# A minibinder against the helical surface of YlbF

The binder covers a largely helical surface of YlbF, a cell fate regulator from *Abyssicoccus albus*. Aliphatic and aromatic side chains lie there among polar ones, beside a loop.

Target sequence: MIQTELKLYDELDRLTMMLIHTDEFNHYIQSKNALKLDESYQTLYEDFIEMKEHVNEVMRFGHYHPDYKTVMKEARQMRKTLTQHPAYVEYKESEIEFYNLLDMTMVELTRSVTDAIEVETNNPFYEGRLSGHSCNTDGQCGCS

Starting binder, 63 residues: MSEAKRKLKRGFMSIIRLLQYVDGGSSSTTRKAVRTMIRVLEEVADDDPEIEEAIEFLRRFLQ

A model of the two together, with the target as the first chain:
Amino acid sequence: MIQTELKLYDELDRLTMMLIHTDEFNHYIQSKNALKLDESYQTLYEDFIEMKEHVNEVMRFGHYHPDYKTVMKEARQMRKTLTQHPAYVEYKESEIEFYNLLDMTMVELTRSVTDAIEVETNNPFYEGRLSGHSCNTDGQCGCS
Amino acid sequence: MSEAKRKLKRGFMSIIRLLQYVDGGSSSTTRKAVRTMIRVLEEVADDDPEIEEAIEFLRRFLQ
């Protein structure tokens, strides 16, 4: 156990601890690692990186380069093959699921903060304490 | 009021630290999350220098 992890927990980083225990996070990590270890995908990826160097050369000369159409067509086909690879598809699906979890988490966090701001704003006449729940004689707020 | 904004900033920074740990801060997921965080912080910034500094830090992930 590393002391750094204790300090992270001590900062009340419950959000991070909750996230790392989700199915979405763990599926994302597993599929990301599986992609890195997939030899057929990695070979295709390396070939695509070499093709991108050719694309950069062709783009320097623009549409007048004699190989422009051929290089661009080949690059598009290689990218299509990469993005249709089963390990890549699984990774992207898990990435979407994890992002949706993050987005929902950020919305919930924002909402809790916005509610706190709204309570403070709705009491413009209070010189009140931080707790601020004393009822005013303003008439609308009933204390029960 | 600035305390509520600070809590929001801390939550976002926790998410960013996780994303940096997981993928070095350069994934498509990180970029999407960062864009959302910037939009939210810009809505509540109200010229708060701490929030503006956080926005500048986040923009580095978008390069």

All structures, and every gain, loss or lack of change described here, are computed estimates rather than measurements. Each design mutates the best design so far, and its mutations are discarded unless stated otherwise.

## 1. L19V/S27N

Binder Leu19 lies in helix 1 and Ser27 in a loop; their contacts are unknown because the starting design cannot be placed reliably. The pair is predicted to impair binding. Placement remains uncertain, so contacts offer no explanation.

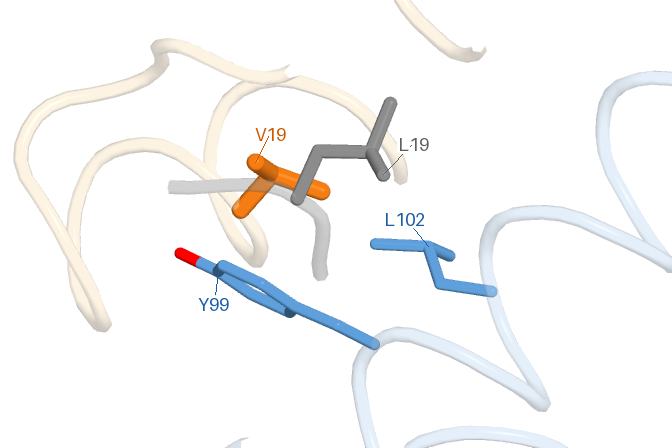
L19V near target Tyr99 and Leu102, with the old binder overlaid on the new pose (old side chain gray, new orange, target residues blue). Here and below, any dashes link polar atoms that lie close in one sampled model; a bond that most other predictions lack is treated as absent in the text.

## 2. S14A/S28P

Binder Ser14, in helix 1, and Ser28, in helix 2, likewise have no assignable contacts. This design is predicted to bind better, and both mutations are kept. A defined pose emerges, with Ala14 grazing target Leu12 and Thr16, and Pro28 grazing target Glu95. Alanine favors helices and proline suits their beginnings, so either may steady the fold.

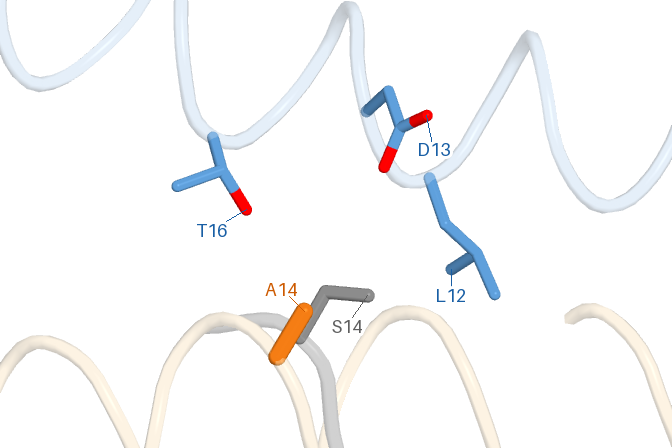
S14A near target Leu12, Asp13 and Thr16.

## 3. L19V/T29V

Binder Leu19 rests against target Phe98 and Leu102, while Thr29, in helix 2, hydrogen-bonds to target Glu95 and contacts Tyr99. The mutations are predicted to destabilize the complex greatly. The pose becomes uncertain, perhaps because valine lacks both leucine's reach and threonine's hydroxyl.

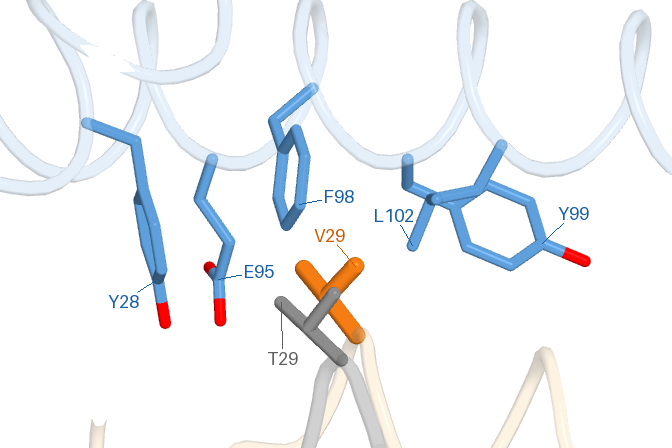
T29V, overlaid on the earlier pose, near target Tyr28, Glu95 and Tyr99.

## 4. L8N

In helix 1, binder Leu8 lies against target Leu109 and Val113. The asparagine variant is predicted to bind far worse. No dependable pose remains; a polar amide probably suits this hydrophobic patch poorly.

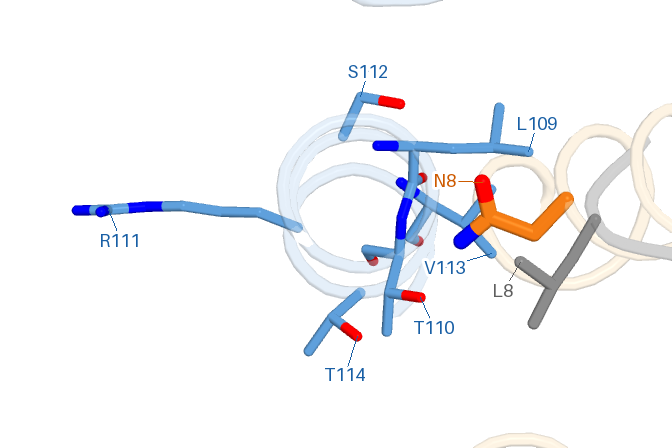
L8N, overlaid on the earlier pose, near target Leu109 and Val113.

## 5. A4T/V40I

Binder Ala4, in helix 1, meets target Val113, and Val40, in helix 2, meets target Thr110. Together the mutations are predicted to impair binding severely. Placement becomes unreliable, and either larger side chain could crowd the interface.

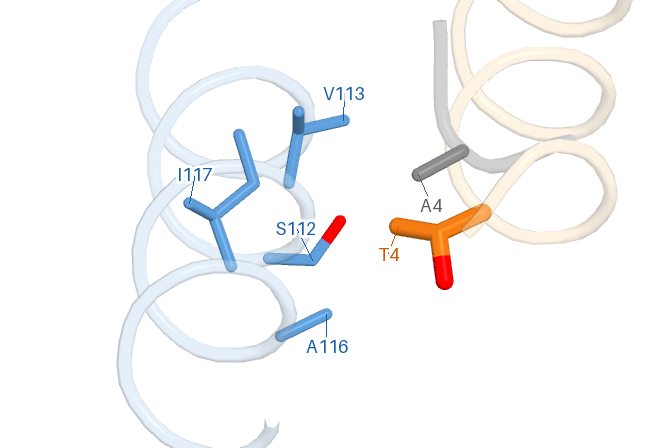
A4T near target Ser112, Val113 and Ile117.

## 6. E3T/P28K

Binder Glu3, in helix 1, has no lasting target contact, while Pro28 brushes target Glu95. The design is predicted to bind much worse. Its pose is unresolved, which such sparse contacts do not explain, although losing proline might loosen the start of helix 2.

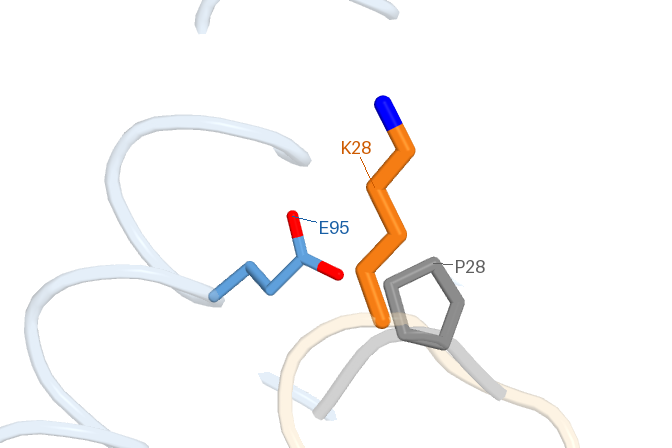
P28K, overlaid on the earlier pose, near target Glu95.

## 7. F12L

Binder Phe12, in helix 1, presses against target Met106 and Leu109. Leucine is predicted to destabilize the complex sharply. The binder loses its defined position, suggesting that this patch needs the ring's size or shape as well as its hydrophobicity.

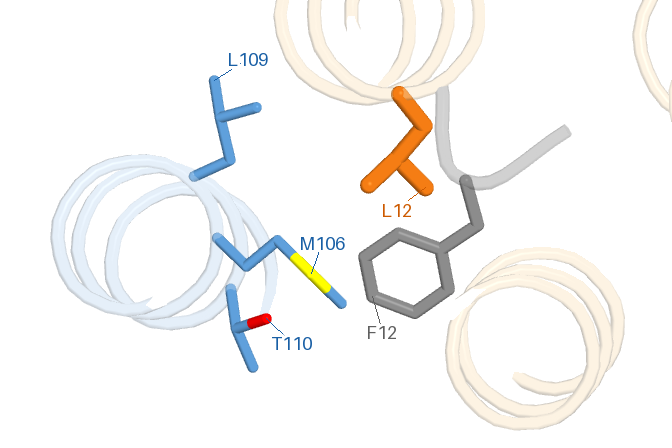
F12L near target Met106, Leu109 and Thr110.

## 8. R10E

Binder Arg10, in helix 1, makes only glancing contact with target Leu12. Reversing its charge is predicted to impair binding greatly. No reliable pose results. That light contact hardly explains the loss, but repulsion from the acidic target might.

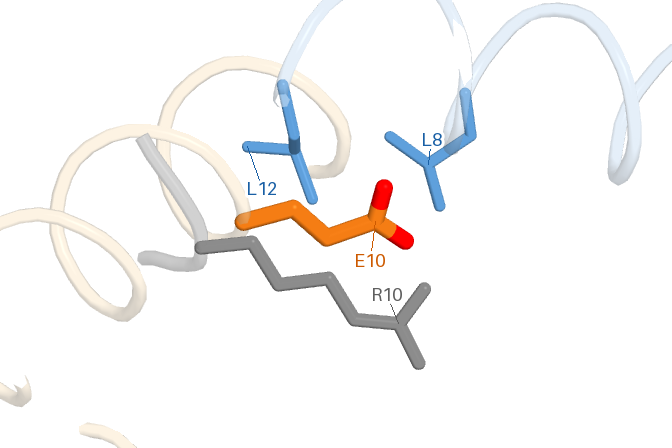
R10E, overlaid on the earlier pose, near target Leu8 and Leu12.

## 9. M37F

From helix 2, binder Met37 contacts target Met106. With phenylalanine, the design is predicted to bind far worse. Its placement is uncertain, possibly because a rigid ring cannot fit where flexible methionine does.

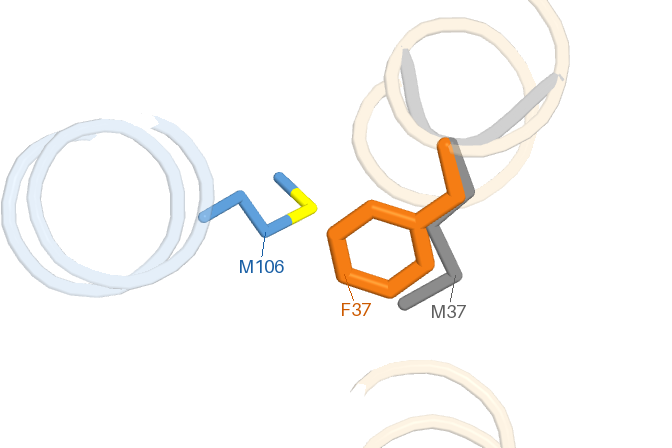
M37F, overlaid on the earlier pose, near target Met106.

## 10. L19V/T29K

Binder Leu19 contacts target Phe98 and Leu102, and Thr29 engages target Glu95 and Tyr99. This combination is predicted to destabilize the complex severely. New contacts cannot be assigned; shorter reach at position 19 or the lost threonine hydrogen bond could be responsible.

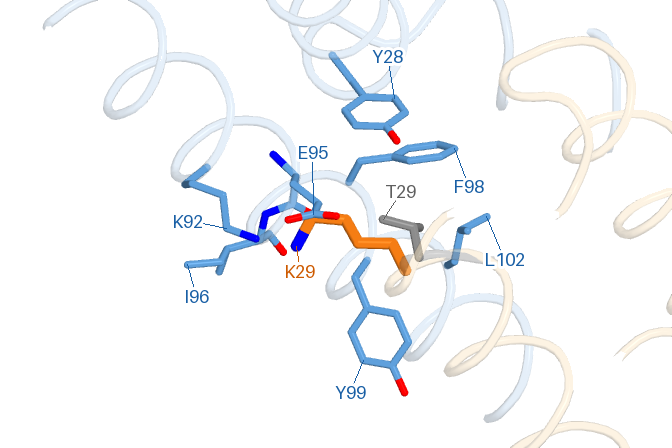
T29K, overlaid on the earlier pose, near target Glu95 and Tyr99.

## 11. K7A

Binder Lys7, in helix 1, skims target Glu11. The variant is predicted to bind about as well, and is not kept. Ala7 makes no persistent contact, while binder Met1 gains one with target Ile117. The lysine therefore seems dispensable.

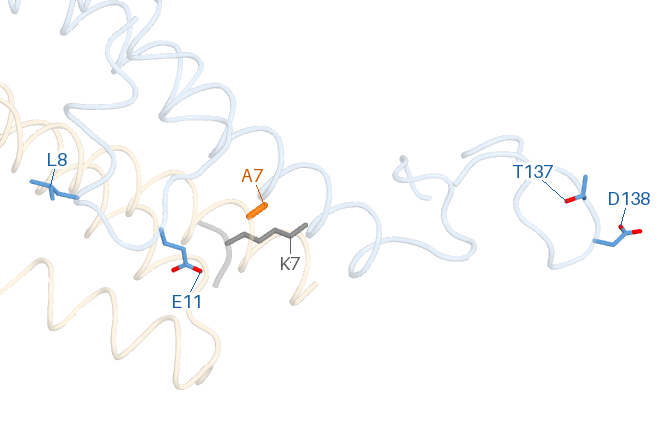
K7A near target Leu8 and Glu11.

## 12. S27M/K32L

Binder Ser27 has no consistent target partner, while Lys32, in helix 2, leans on target Tyr99. The pair is predicted to impair binding drastically. The pose is undefined, and either replacement may put hydrophobic bulk where a polar group is preferred.

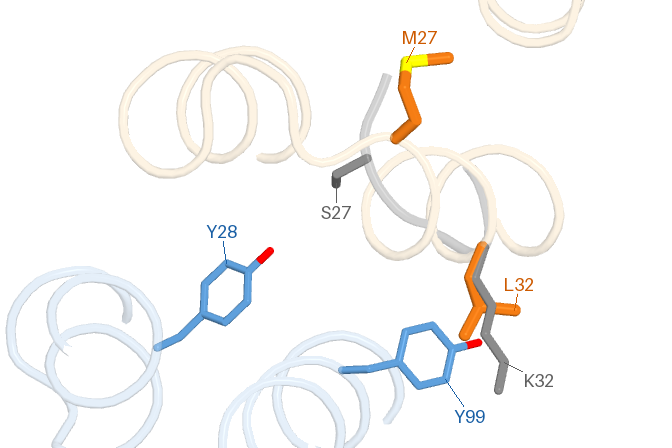
S27M/K32L, overlaid on the earlier pose, near target Tyr28 and Tyr99.

## 13. A33L

Binder Ala33, in helix 2, touches target Met106. Leucine is predicted to stabilize the complex, making S14A/S28P/A33L the best design so far. Leu33 reaches target Leu102 as well as Met106, and binder Ile15 also gains contact with Leu102. The larger side chain probably fills spare hydrophobic space.

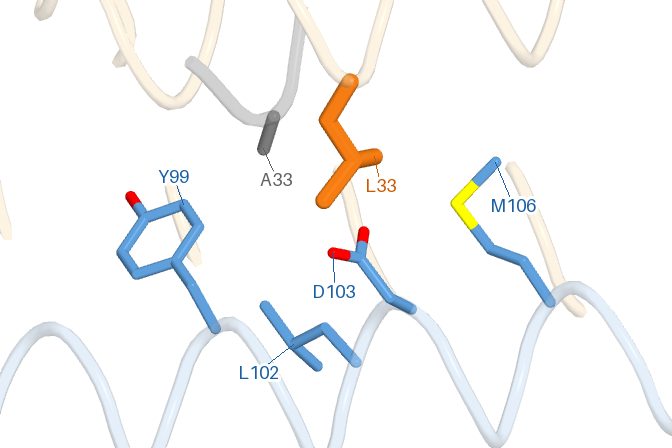
A33L near target Tyr99, Leu102 and Met106.

## 14. I15N/Y21L

In helix 1, binder Ile15 sits against target Leu102, whereas Tyr21 lacks a stable target contact. The design is predicted to bind far worse. It cannot be placed reliably; burying asparagine is a plausible cause, though Y21L may contribute.

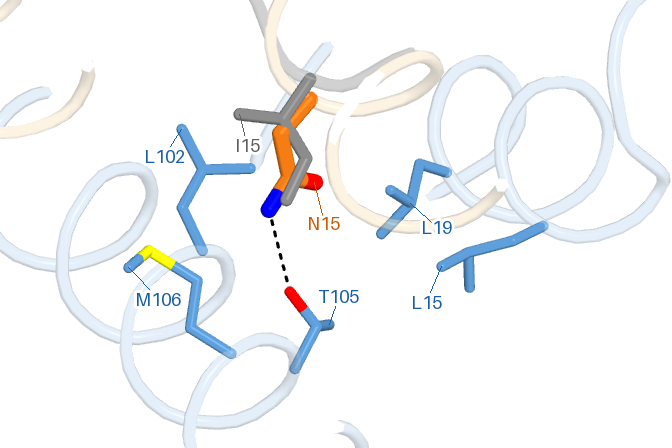
I15N near target Leu15, Leu19 and Leu102.

## 15. R10E/L33V

Binder Arg10 now has no regular target contact, while Leu33 spans target Leu102 and Met106. These mutations are predicted to destabilize the complex greatly. No clear pose survives. R10E was already damaging alone, so the cost of the shorter valine is unknown.

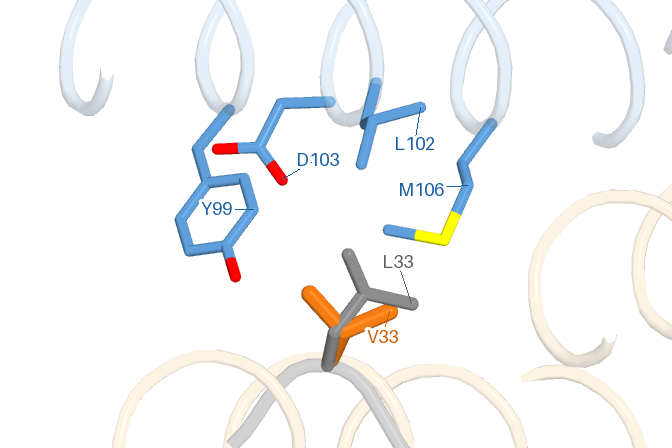
L33V near target Tyr99, Leu102 and Met106.

## 16. L8I/L18I

Binder Leu8 contacts target Leu109 and Val113; Leu18, also in helix 1, contacts target Leu19, Ile20 and Phe25. The variant is predicted to bind worse. Yet those contacts persist, Ile18 adds target Thr16 and Phe98, and binder Tyr21 reaches Phe25. The contacts do not explain the decline, though isoleucine's branching near the backbone may suit the helix less.

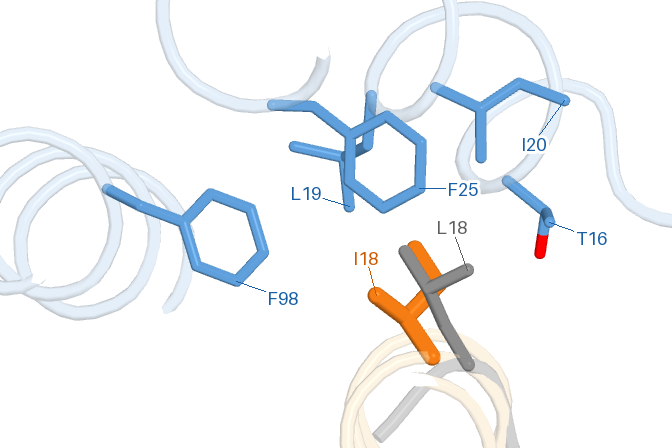
L18I near target Thr16, Leu19, Ile20, Phe25 and Phe98.

## 17. K7R/A14P

Binder Lys7 now lightly touches target Leu109, and Ala14 grazes target Thr16. The mutations are predicted to impair binding severely. Placement becomes uncertain, most plausibly because proline disrupts the middle of helix 1, although neither mutation is tested alone.

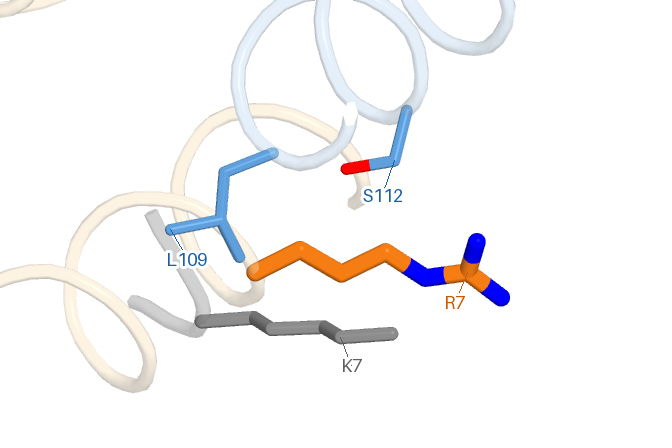
K7R, overlaid on the earlier pose, near target Leu109 and Ser112.

## 18. L19M/T29K

Binder Leu19 now contacts target Tyr99 and Leu102, and Thr29 rests on Tyr99. The pair is predicted to improve binding and is kept. Met19 adds target Phe98, while Lys29 adds target Glu95 and Asn122. Binder Ser27 gains a hydrogen bond to Tyr99, and binder Ile15 loses its Leu102 contact.

Flexible methionine may fit the aromatic patch, and lysine may complement Glu95's charge. Design 10 also carried T29K, which points to valine as the problem there, although that design also lacked A33L.

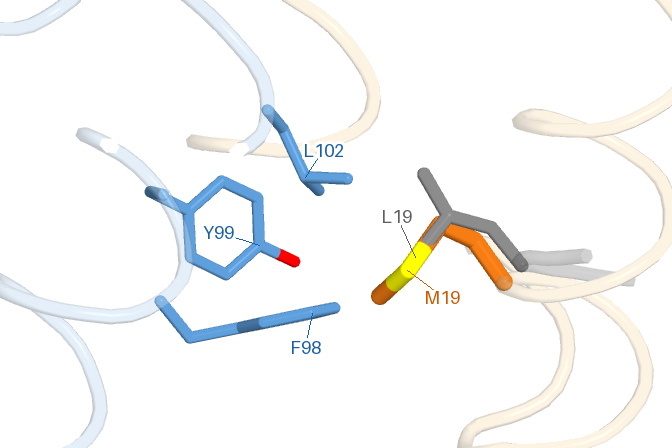
L19M near target Phe98, Tyr99 and Leu102.

## What this target wants from a binder

The overall best is design 18, carrying S14A/L19M/S28P/T29K/A33L. It has a confidently modelled interface and is predicted to bind far better than the start.

Final sequence: MSEAKRKLKRGFMAIIRLMQYVDGGSSPKTRKLVRTMIRVLEEVADDDPEIEEAIEFLRRFLQ

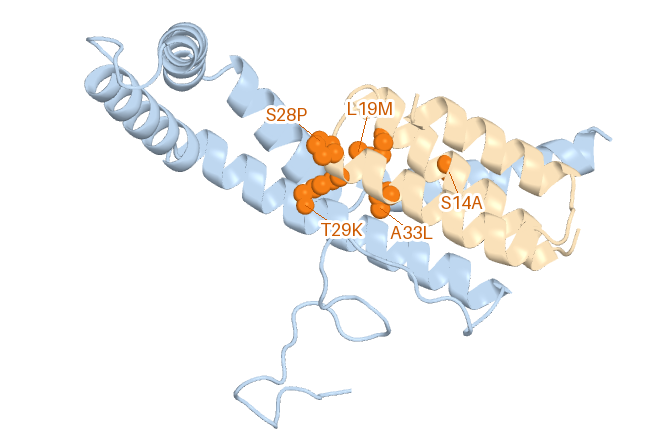
The whole final complex, with the target pale blue, the binder pale orange and side chains that differ from the start as orange spheres.

The predictions favor a closely fitted hydrophobic face across two binder helices. On helix 1, they favor leucine at 8 against target Leu109 and Val113, phenylalanine at 12 against target Met106 and Leu109, and a long, flexible side chain at 19 against target Phe98, Tyr99 and Leu102. Binder Leu18 and Val22 cover the patch around target Phe25. On helix 2, leucine at 33 and methionine at 37 are favored beside target Met106.

Polar groups border this face. Binder Ser27 and Thr30 hydrogen-bond to target Tyr99, and binder Lys29 lies against target Glu95. Binder Lys32 and Thr36 hydrogen-bond to the target backbone at Thr121 and Glu120, respectively.

The predictions disfavor asparagine at binder position 8, glutamate at 10, leucine at 12 and phenylalanine at 37. With less certainty, since they come only in pairs, they also disfavor valine at 19, asparagine at 15, proline at 14 and extra bulk at 4 or 40.